Student: The target is a DUF7344 domain-containing protein from Halobacteria: MSPDDPVHDVGTLSLDACLELLSNRQRRVILEFFLDSETNHASVDELISEIINEEASRTGERPGHDAVASTMFHVHLPKFADANVLEYDTRHLEVRYRGDPLIEAAYAKIQEIE

The starting antibody Fv, numbered sequentially along each chain, is: VH: QVQLVQSGAEVKKPGSSVKVSCKASGGSFGRSKVSWVRQAPGQGLEWMGWINPSSGSINYAQKFQGRVIITADESSNTAYMELNSLKSEDTAVYYCAKGDRRELGRTSRGKNRVKVIWGQGTMVTVSS VL: DIVLTQTPLSLPVSLGDQASISCRSSQSDSFKGDNDDHHWYLQKPGQSPKLLIYKNSKRASGVPDRFSGSGSGTDFTLKISRVEAEDLGVYFCSQLLFENGKTFGAGTKLELK

Computed backbone of the complex, before any changes:
């Protein structure tokens, strides 16, 4: 028996990790962006714009670009990358969505509630 | 439903330029990139580039670098593709296309809605 | 540059046949060698192209389930389980990569025998 077998090597999250990612509105905006898209690729600037536009639509106020960008680089992208749900290339500021069956199923349930 | 309506057919001489327009009707481009694709008579599809009208980001296919200029005017919901130094091999139907993303604040409740909206095409003929 | 090679270029069929079209990419996506932005389009005579399959295997809105896409790496396949008259036309595969933009295969004409 190998104690080092990676249970989640193929991108399957634990429930707790999945719920941690889903606990933040901006991370849900990022997830929805890719689920509504025909492509798994985006620039970081496109994702920042999505968050700004979603908040403006919901609240009537546009958040500052630098504040959203700071949270994107320091919180959101690292959390998604650590969970292997997104990959990002810091040289070209590009993002590739990998997804995960559990987070996508859980997100669909959240949309039914909201 | 948003439709993409393109400008009419054009006949051009070699060495001149053409500028094709693509207007979003019944809505706006929204948050989607606008791609330009051409198809020579009897030939396949050839991607030329895209613009994201909300961010201003642009990407050109290497084949067209230096000859193509893609722009957008958000106030008129219109995107443009200008091709310079025309040659006879530039004779083609030119299409614009965009993804059909749902409007912010609307829900589709788990149904797959991903599709791509295409303009009707603009025939550009380059001849003497 | 990425080259997409489609085979066959012409596919004669009878209505009700199963059809299979292959697309081979000259390279994988630069991230981890995964290629997950592969698309299939159908273009009928006199019409604009229509998206059938995106992200390798997902059916676009309104596309019947007789269409299926599969593949990874550099090899991709579109299958039609039972060809109907409205399925006739030219099928294009397409690949999106950030550094190379988007490219199309040369097309496969699905036509009656």
């Amino acid at each position: 028996m190998s104690p080092d077998d990676p249970v989640h090597d193929v991108g399957t999250l634990s429930l707790d990790a999945c719920l941690e990612l889903l606990s933040n509105r901006q991370r849900r905006v990022i997830l929805e962006f890719f689920l509504d898209s025909e492509t798994n690729h985006a620039s970081v600037d496109e994702l920042i714009s999505e968050i700004i536009n979603e908040e403006a639509s919901r609240t009537g106020e546009r958040p500052g670009h630098d504040a959203v960008a700071s949270t994107m680089f320091h919180v959101h992208l690292p959390k998604f990358a650590d969970a292997n749900v997104l990959e990002y290339d810091t040289r070209h500021l590009e993002v590739r969505y990998r997804g995960d069956p559990l987070i996508e199923a859980a997100y669909a349930k959240i949309q039914e509630i909201e | 439903q948003v439709q993409l309506v393109q400008s009419g057919a054009e006949v051009k001489k070699p060495g001149s330029s053409v500028k094709v327009s693509c207007k979003a009707s019944g809505g706006s481009f929204g948050r989607s990139k606008v791609s330009w694709v051409r198809q020579a008579p009897g030939q396949g599809l050839e991607w030329m580039g895209w613009i994201n009208p909300s961010s201003g980001s642009i990407n050109y296919a290497q084949k067209f670098q230096g000859r193509v200029i893609i722009t957008a005017d958000e106030s008129s919901n219109t995107a443009y593709m200008e091709l310079n130094s025309l040659k006879s091999e530039d004779t083609a139907v030119y299409y614009c296309a965009k993804g059909d993303r749902r409007e912010l604040g609307r829900t589709s409740r788990g149904k797959n809605r991903v599709k791509v909206i295409w303009g009707q095409g603009t025939m550009v003929t380059v001849s003497s | 540059d990425i080259v997409l090679t489609q085979t066959p270029l012409s596919l004669p069929v009878s209505l009700g046949d199963q059809a299979s079209i292959s697309c081979r990419s000259s390279q994988s996506d630069s991230f981890k060698g995964d290629n997950d932005d592969h698309h299939w389009y159908l273009q009928k005579p006199g019409q604009s192209p229509k998206l059938l399959i995106y992200k390798n295997s997902k059916r676009a809105s309104g596309v019947p389930d007789r269409f299926s896409g599969s593949g990874s790496g550099t090899d991709f396949t579109l299958k039609i389980s039972r060809v109907e008259a409205e399925d006739l036309g030219v099928y294009f595969c397409s690949q999106l990569l950030f550094e190379n933009g988007k490219t199309f295969g040369a097309g496969t004409k699905l036509e009656l025998k």

Tutor: Every structure and binding outcome here comes from computational prediction rather than measurement.

Student: Should light D29E + light F31D be considered a gain-of-binding candidate?

Tutor: No, it is predicted to lose binding badly. In the starting design, our reference, light F31 rests against target D89 and R96, while light D29 grazes target H41. The candidate cannot be placed reliably, so its contacts are unknown. Replacing a ring with an acid near target D89 may cause repulsion.

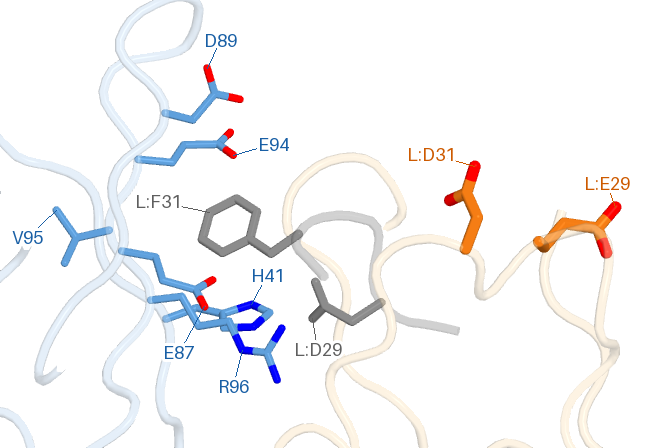
Light D29E + light F31D overlaid on the reference pose, with old side chains gray, new ones orange, and target residues, including H41, D89 and R96, blue. In every panel, a dashed line is a polar contact in that particular model; the text counts only contacts that most of the models share.

Student: Would heavy R102L + light D29S be preferred over the reference?

Tutor: No, the reference is predicted to bind better. Heavy R102 forms salt bridges with target E32 and D36, whereas leucine only brushes D36. Light position 29 skims target H41 either way, so the lost charge pairing is the likelier cause.

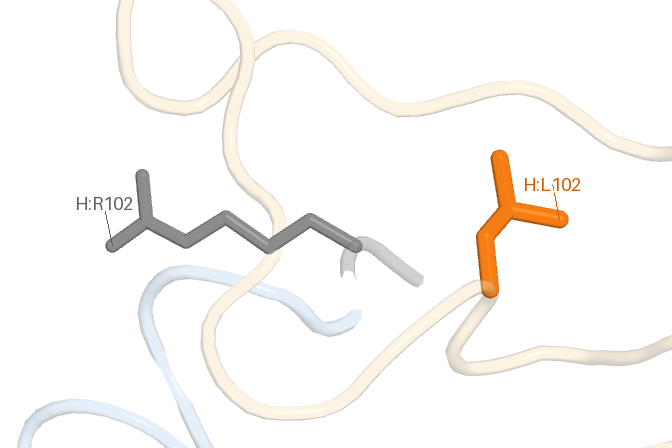
Heavy R102L, with the reference overlaid on the new pose and no target residue close enough to draw.

Student: Would heavy G99N + heavy V116I hurt the binder's grip?

Tutor: No, the predicted grip improves, and this becomes the reference. Both positions start out hardly reaching target E38. Now heavy N99 hydrogen-bonds to it and to the target D36 backbone, while the larger heavy I116 presses against E38. Together they apparently outweigh the loss of heavy R101's contacts with target F33 and heavy R102's bridge to target E32.

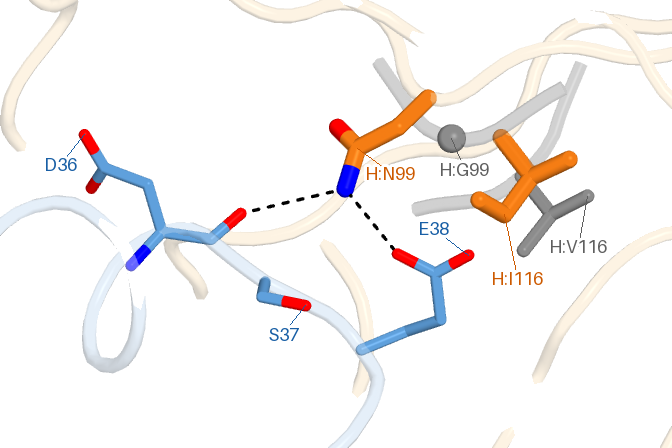
Heavy G99N + heavy V116I beside target D36, S37 and E38.

Student: Does heavy K33N + heavy S54D + light D37W hurt binding?

Tutor: No, predicted binding is essentially unchanged, and the reference stays. Heavy K33N gives up a salt bridge to target E46, and heavy S54D puts an acid near target D45. Light D37W trades hydrogen bonds with target T39 and N40 for broader packing that includes target E38 and Y97. That may compensate, but the pose also changes.

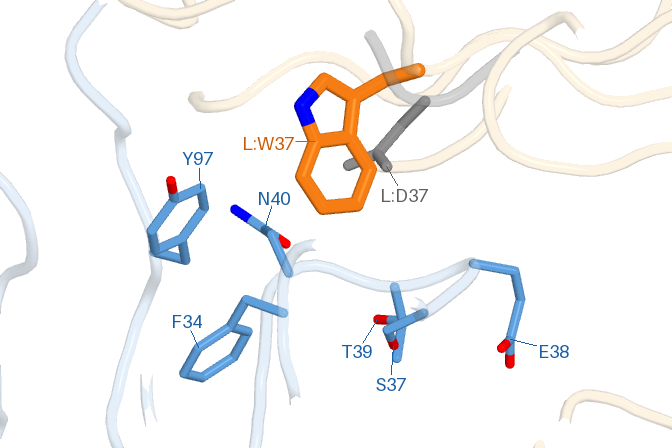
Light D37W near target E38, T39, N40 and Y97, with the reference overlaid on the new pose.

Student: Should light F31A + light F98L go into the affinity-maturation round?

Tutor: It's optional; modelled binding seems unaffected, so the reference stands. Light F31A abandons packing against target E87, D89 and R96. Light F98L keeps target H41 but releases A42, S43 and E94. The contacts don't explain why this costs so little, though light K55 gains a hydrogen bond to target N40.

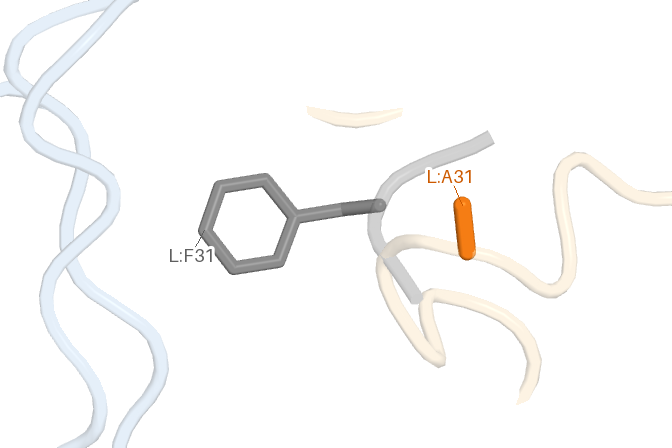
Light F31A, with the reference overlaid on the new pose and no target residue within drawing range.

Student: Is heavy R101K + light Y54R a gain-of-binding candidate?

Tutor: No, predicted binding falls sharply. In the reference, heavy R101 bridges to target E50, and the framework residue light Y54 lies against target E38. No trustworthy pose emerges for the candidate, so neither substitution can be singled out.

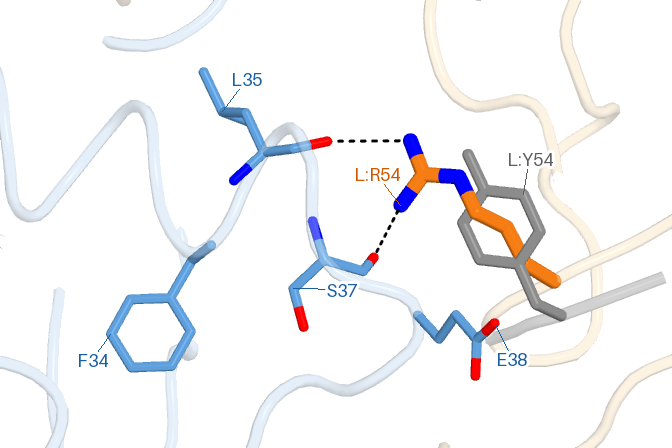
Light Y54R with target F34, L35, S37 and E38.

Student: Would heavy T107R + light F31W + light F98L be preferred for engaging the target?

Tutor: Yes, it is predicted to bind better and becomes the reference. Heavy T107 only skims the target, whereas arginine reaches the backbone of target Q111 and E114 with hydrogen bonds. The larger ring of light W31 adds target Y88, E94 and V95 to its packing, while light L98 again keeps only target H41. Heavy R102 also regains bridges to target E32 and D36. The credit may be shared.

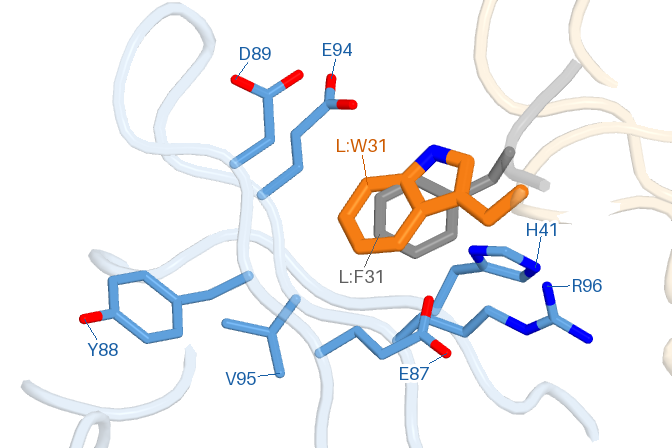
Light F31W among target E87, Y88, D89, E94, V95 and R96.

Student: Would light W31N + light K55T weaken the grip?

Tutor: No, binding is expected to hold steady, and the reference stays. Light W31N loses its packing across the target's strands. Light K55T keeps target T39 and N40 but drops backbone hydrogen bonds to F34 and S37. New bonds from heavy R101 to target F33 and S37 may compensate. Again, a ring at light 31 looks dispensable.

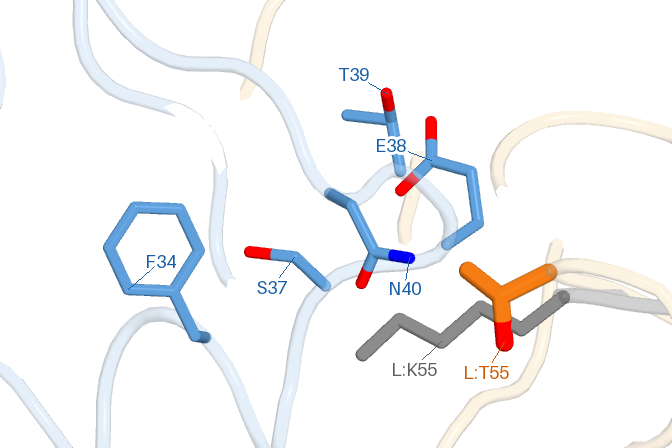
Light K55T beside target F34, S37, E38, T39 and N40.

Student: Does heavy I116T + light Y54R hurt binding?

Tutor: Yes, it hurts predicted binding severely. Heavy I116 and light Y54 both sit against target E38. Threonine loses steady contact, and arginine instead hydrogen-bonds to the target S37 backbone. Both candidates containing light Y54R fare very poorly, suggesting that snug packing around target E38 matters more than extra positive charge.

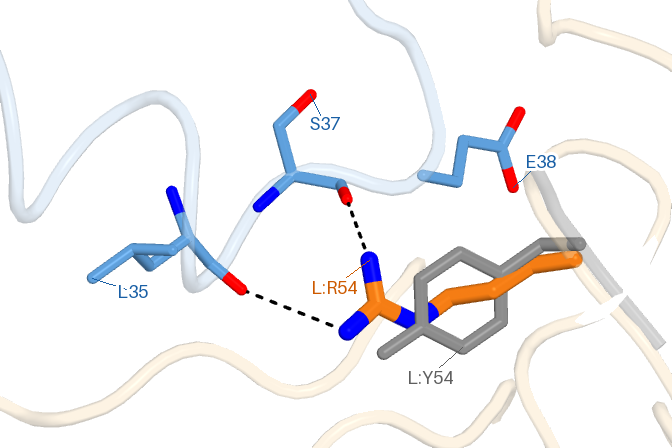
Light Y54R near target L35, S37 and E38.

Student: Should heavy R102S + light D36E + light Y54H go into affinity maturation?

Tutor: No, it seems to undermine modelled binding. Heavy R102S loses both salt bridges. Light D36 hydrogen-bonds to target N40 and pairs with target R96, but glutamate, one carbon longer, merely grazes R96. Light H54 still meets target E38, so the other two substitutions are likelier causes.

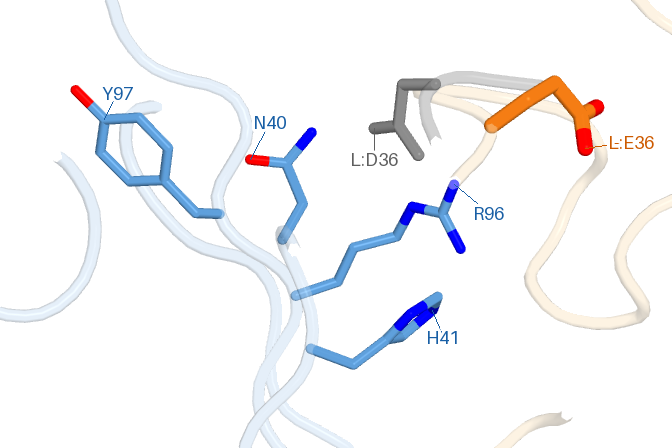
Light D36E with target N40, H41, R96 and Y97.

Student: Does heavy S55L + light L97G count as a gain-of-binding candidate?

Tutor: Yes, it is predicted to gain binding and becomes the reference. Heavy S55, in CDR-H2, has no stable contact, while leucine settles against target D45 and E46, plausibly using their carbon portions. Light 97 makes no steady contact before or after, so any contribution from glycine is probably indirect. Meanwhile, heavy R101 exchanges its bridge to target E50 for hydrogen bonds to target F33 and S37.

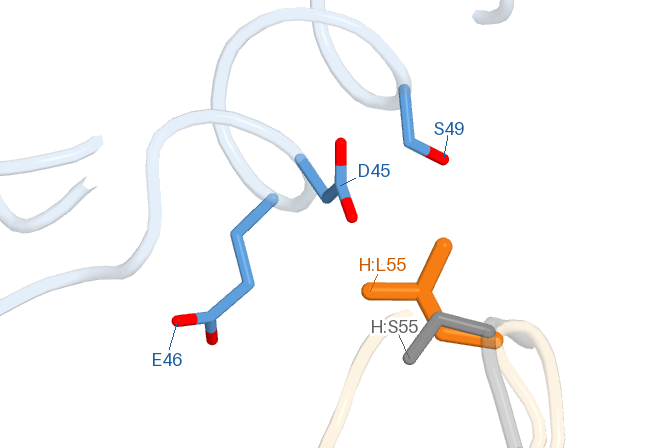
Heavy S55L beside target D45, E46 and S49.

Student: Would heavy R113E + heavy V114P + light D37L be preferred over the reference?

Tutor: No, the reference has better predicted binding. Heavy R113 bridges to target E32 and D36; glutamate loses contact, presumably repelled. Heavy V114P gives up most packing along target D36 to E38, and light D37L replaces hydrogen bonds to target T39, N40 and H41 with packing on H41 alone. The pose shifts too.

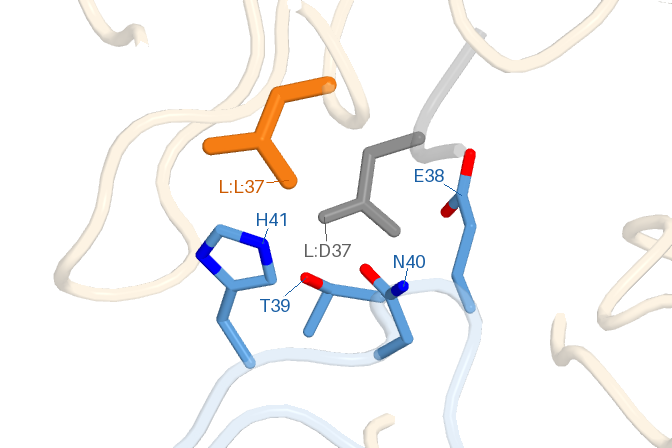
Light D37L near target E38, T39, N40 and H41.

Student: Would heavy L104Y + heavy I116F + light D37A hurt the grip?

Tutor: Yes, it is expected to weaken binding. Heavy L104Y adds a hydrogen bond to target E50 and packs more widely, and heavy F116 still meets target E38. But light A37 cannot make the aspartate's side-chain hydrogen bonds. Unlike tryptophan there, it offers little packing in return, which may explain the decline.

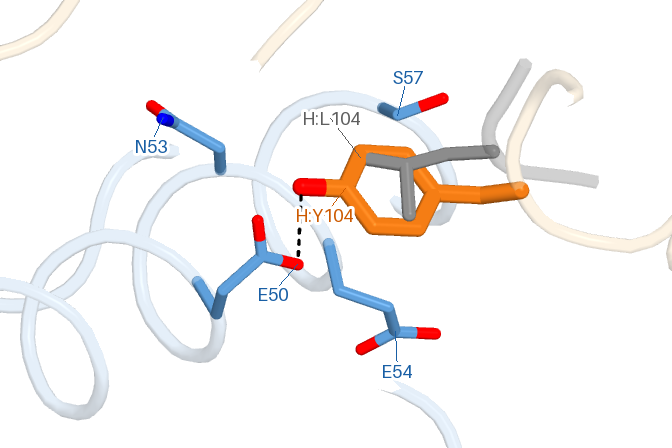
Heavy L104Y with target E50, N53, E54 and S57.

Student: Does heavy R31K + heavy R101K hurt binding?

Tutor: Yes, predicted binding suffers. Heavy R31K loses its salt bridge to target E50, and heavy R101K loses its hydrogen bonds to target F33 and S37. Heavy R102's bridges disappear too. Charge is preserved, so arginine's reach and multiple hydrogen-bond donors probably matter.

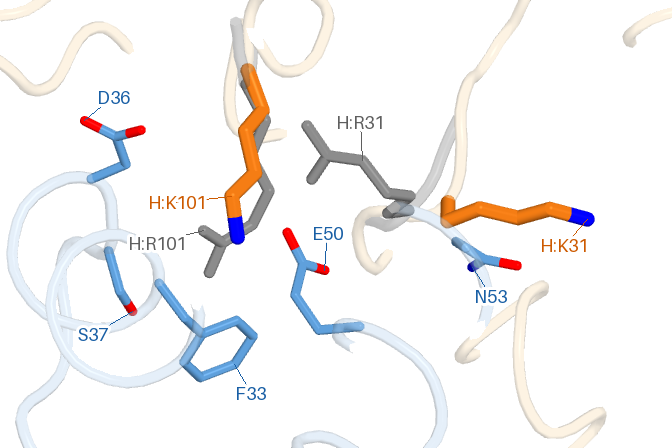
Heavy R31K + heavy R101K among target F33, D36, S37, E50 and N53.

Student: Which design comes out best overall?

Tutor: The one carrying heavy S55L + G99N + T107R + V116I and light F31W + L97G + F98L. It has a confidently modelled interface and is predicted to bind far better than the start: VH: QVQLVQSGAEVKKPGSSVKVSCKASGGSFGRSKVSWVRQAPGQGLEWMGWINPSLGSINYAQKFQGRVIITADESSNTAYMELNSLKSEDTAVYYCAKNDRRELGRRSRGKNRVKIIWGQGTMVTVSS VL: DIVLTQTPLSLPVSLGDQASISCRSSQSDSWKGDNDDHHWYLQKPGQSPKLLIYKNSKRASGVPDRFSGSGSGTDFTLKISRVEAEDLGVYFCSQLGLENGKTFGAGTKLELK

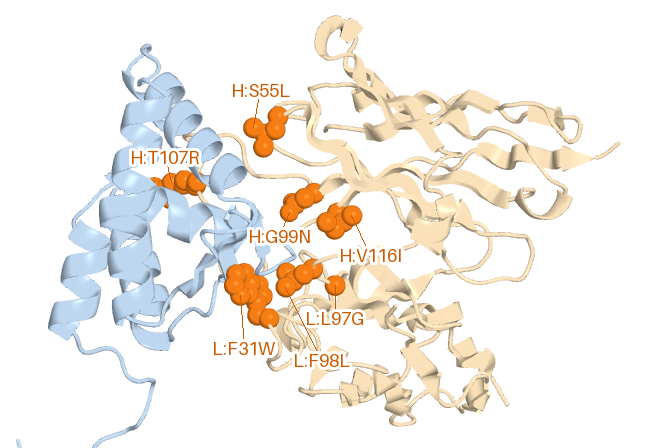
The final complex, with the target pale blue, the binder pale orange and side chains that differ from the start as orange spheres.

Student: What does this target want from a binder?

Tutor: The predictions favor arginines along its acidic helices: heavy R102 and R113 at target E32 and D36, heavy R31 at target E50, and heavy R101 beside target F33 and S37. Around the target loop from S37 to N40, they favor packing from heavy V114, heavy I116 and light Y54, with short hydrogen-bonding side chains at heavy N99, light D36 and light D37. Leucine at heavy 55 and tryptophan at light 31 extend the packing, though light 31 tolerates small neutral residues.

They disfavor arginine at light 54, an acid at light 31, alanine or leucine at light 37, and replacing those interface arginines, even with lysine. Since the substitutions all come in combinations, each preference remains an inference.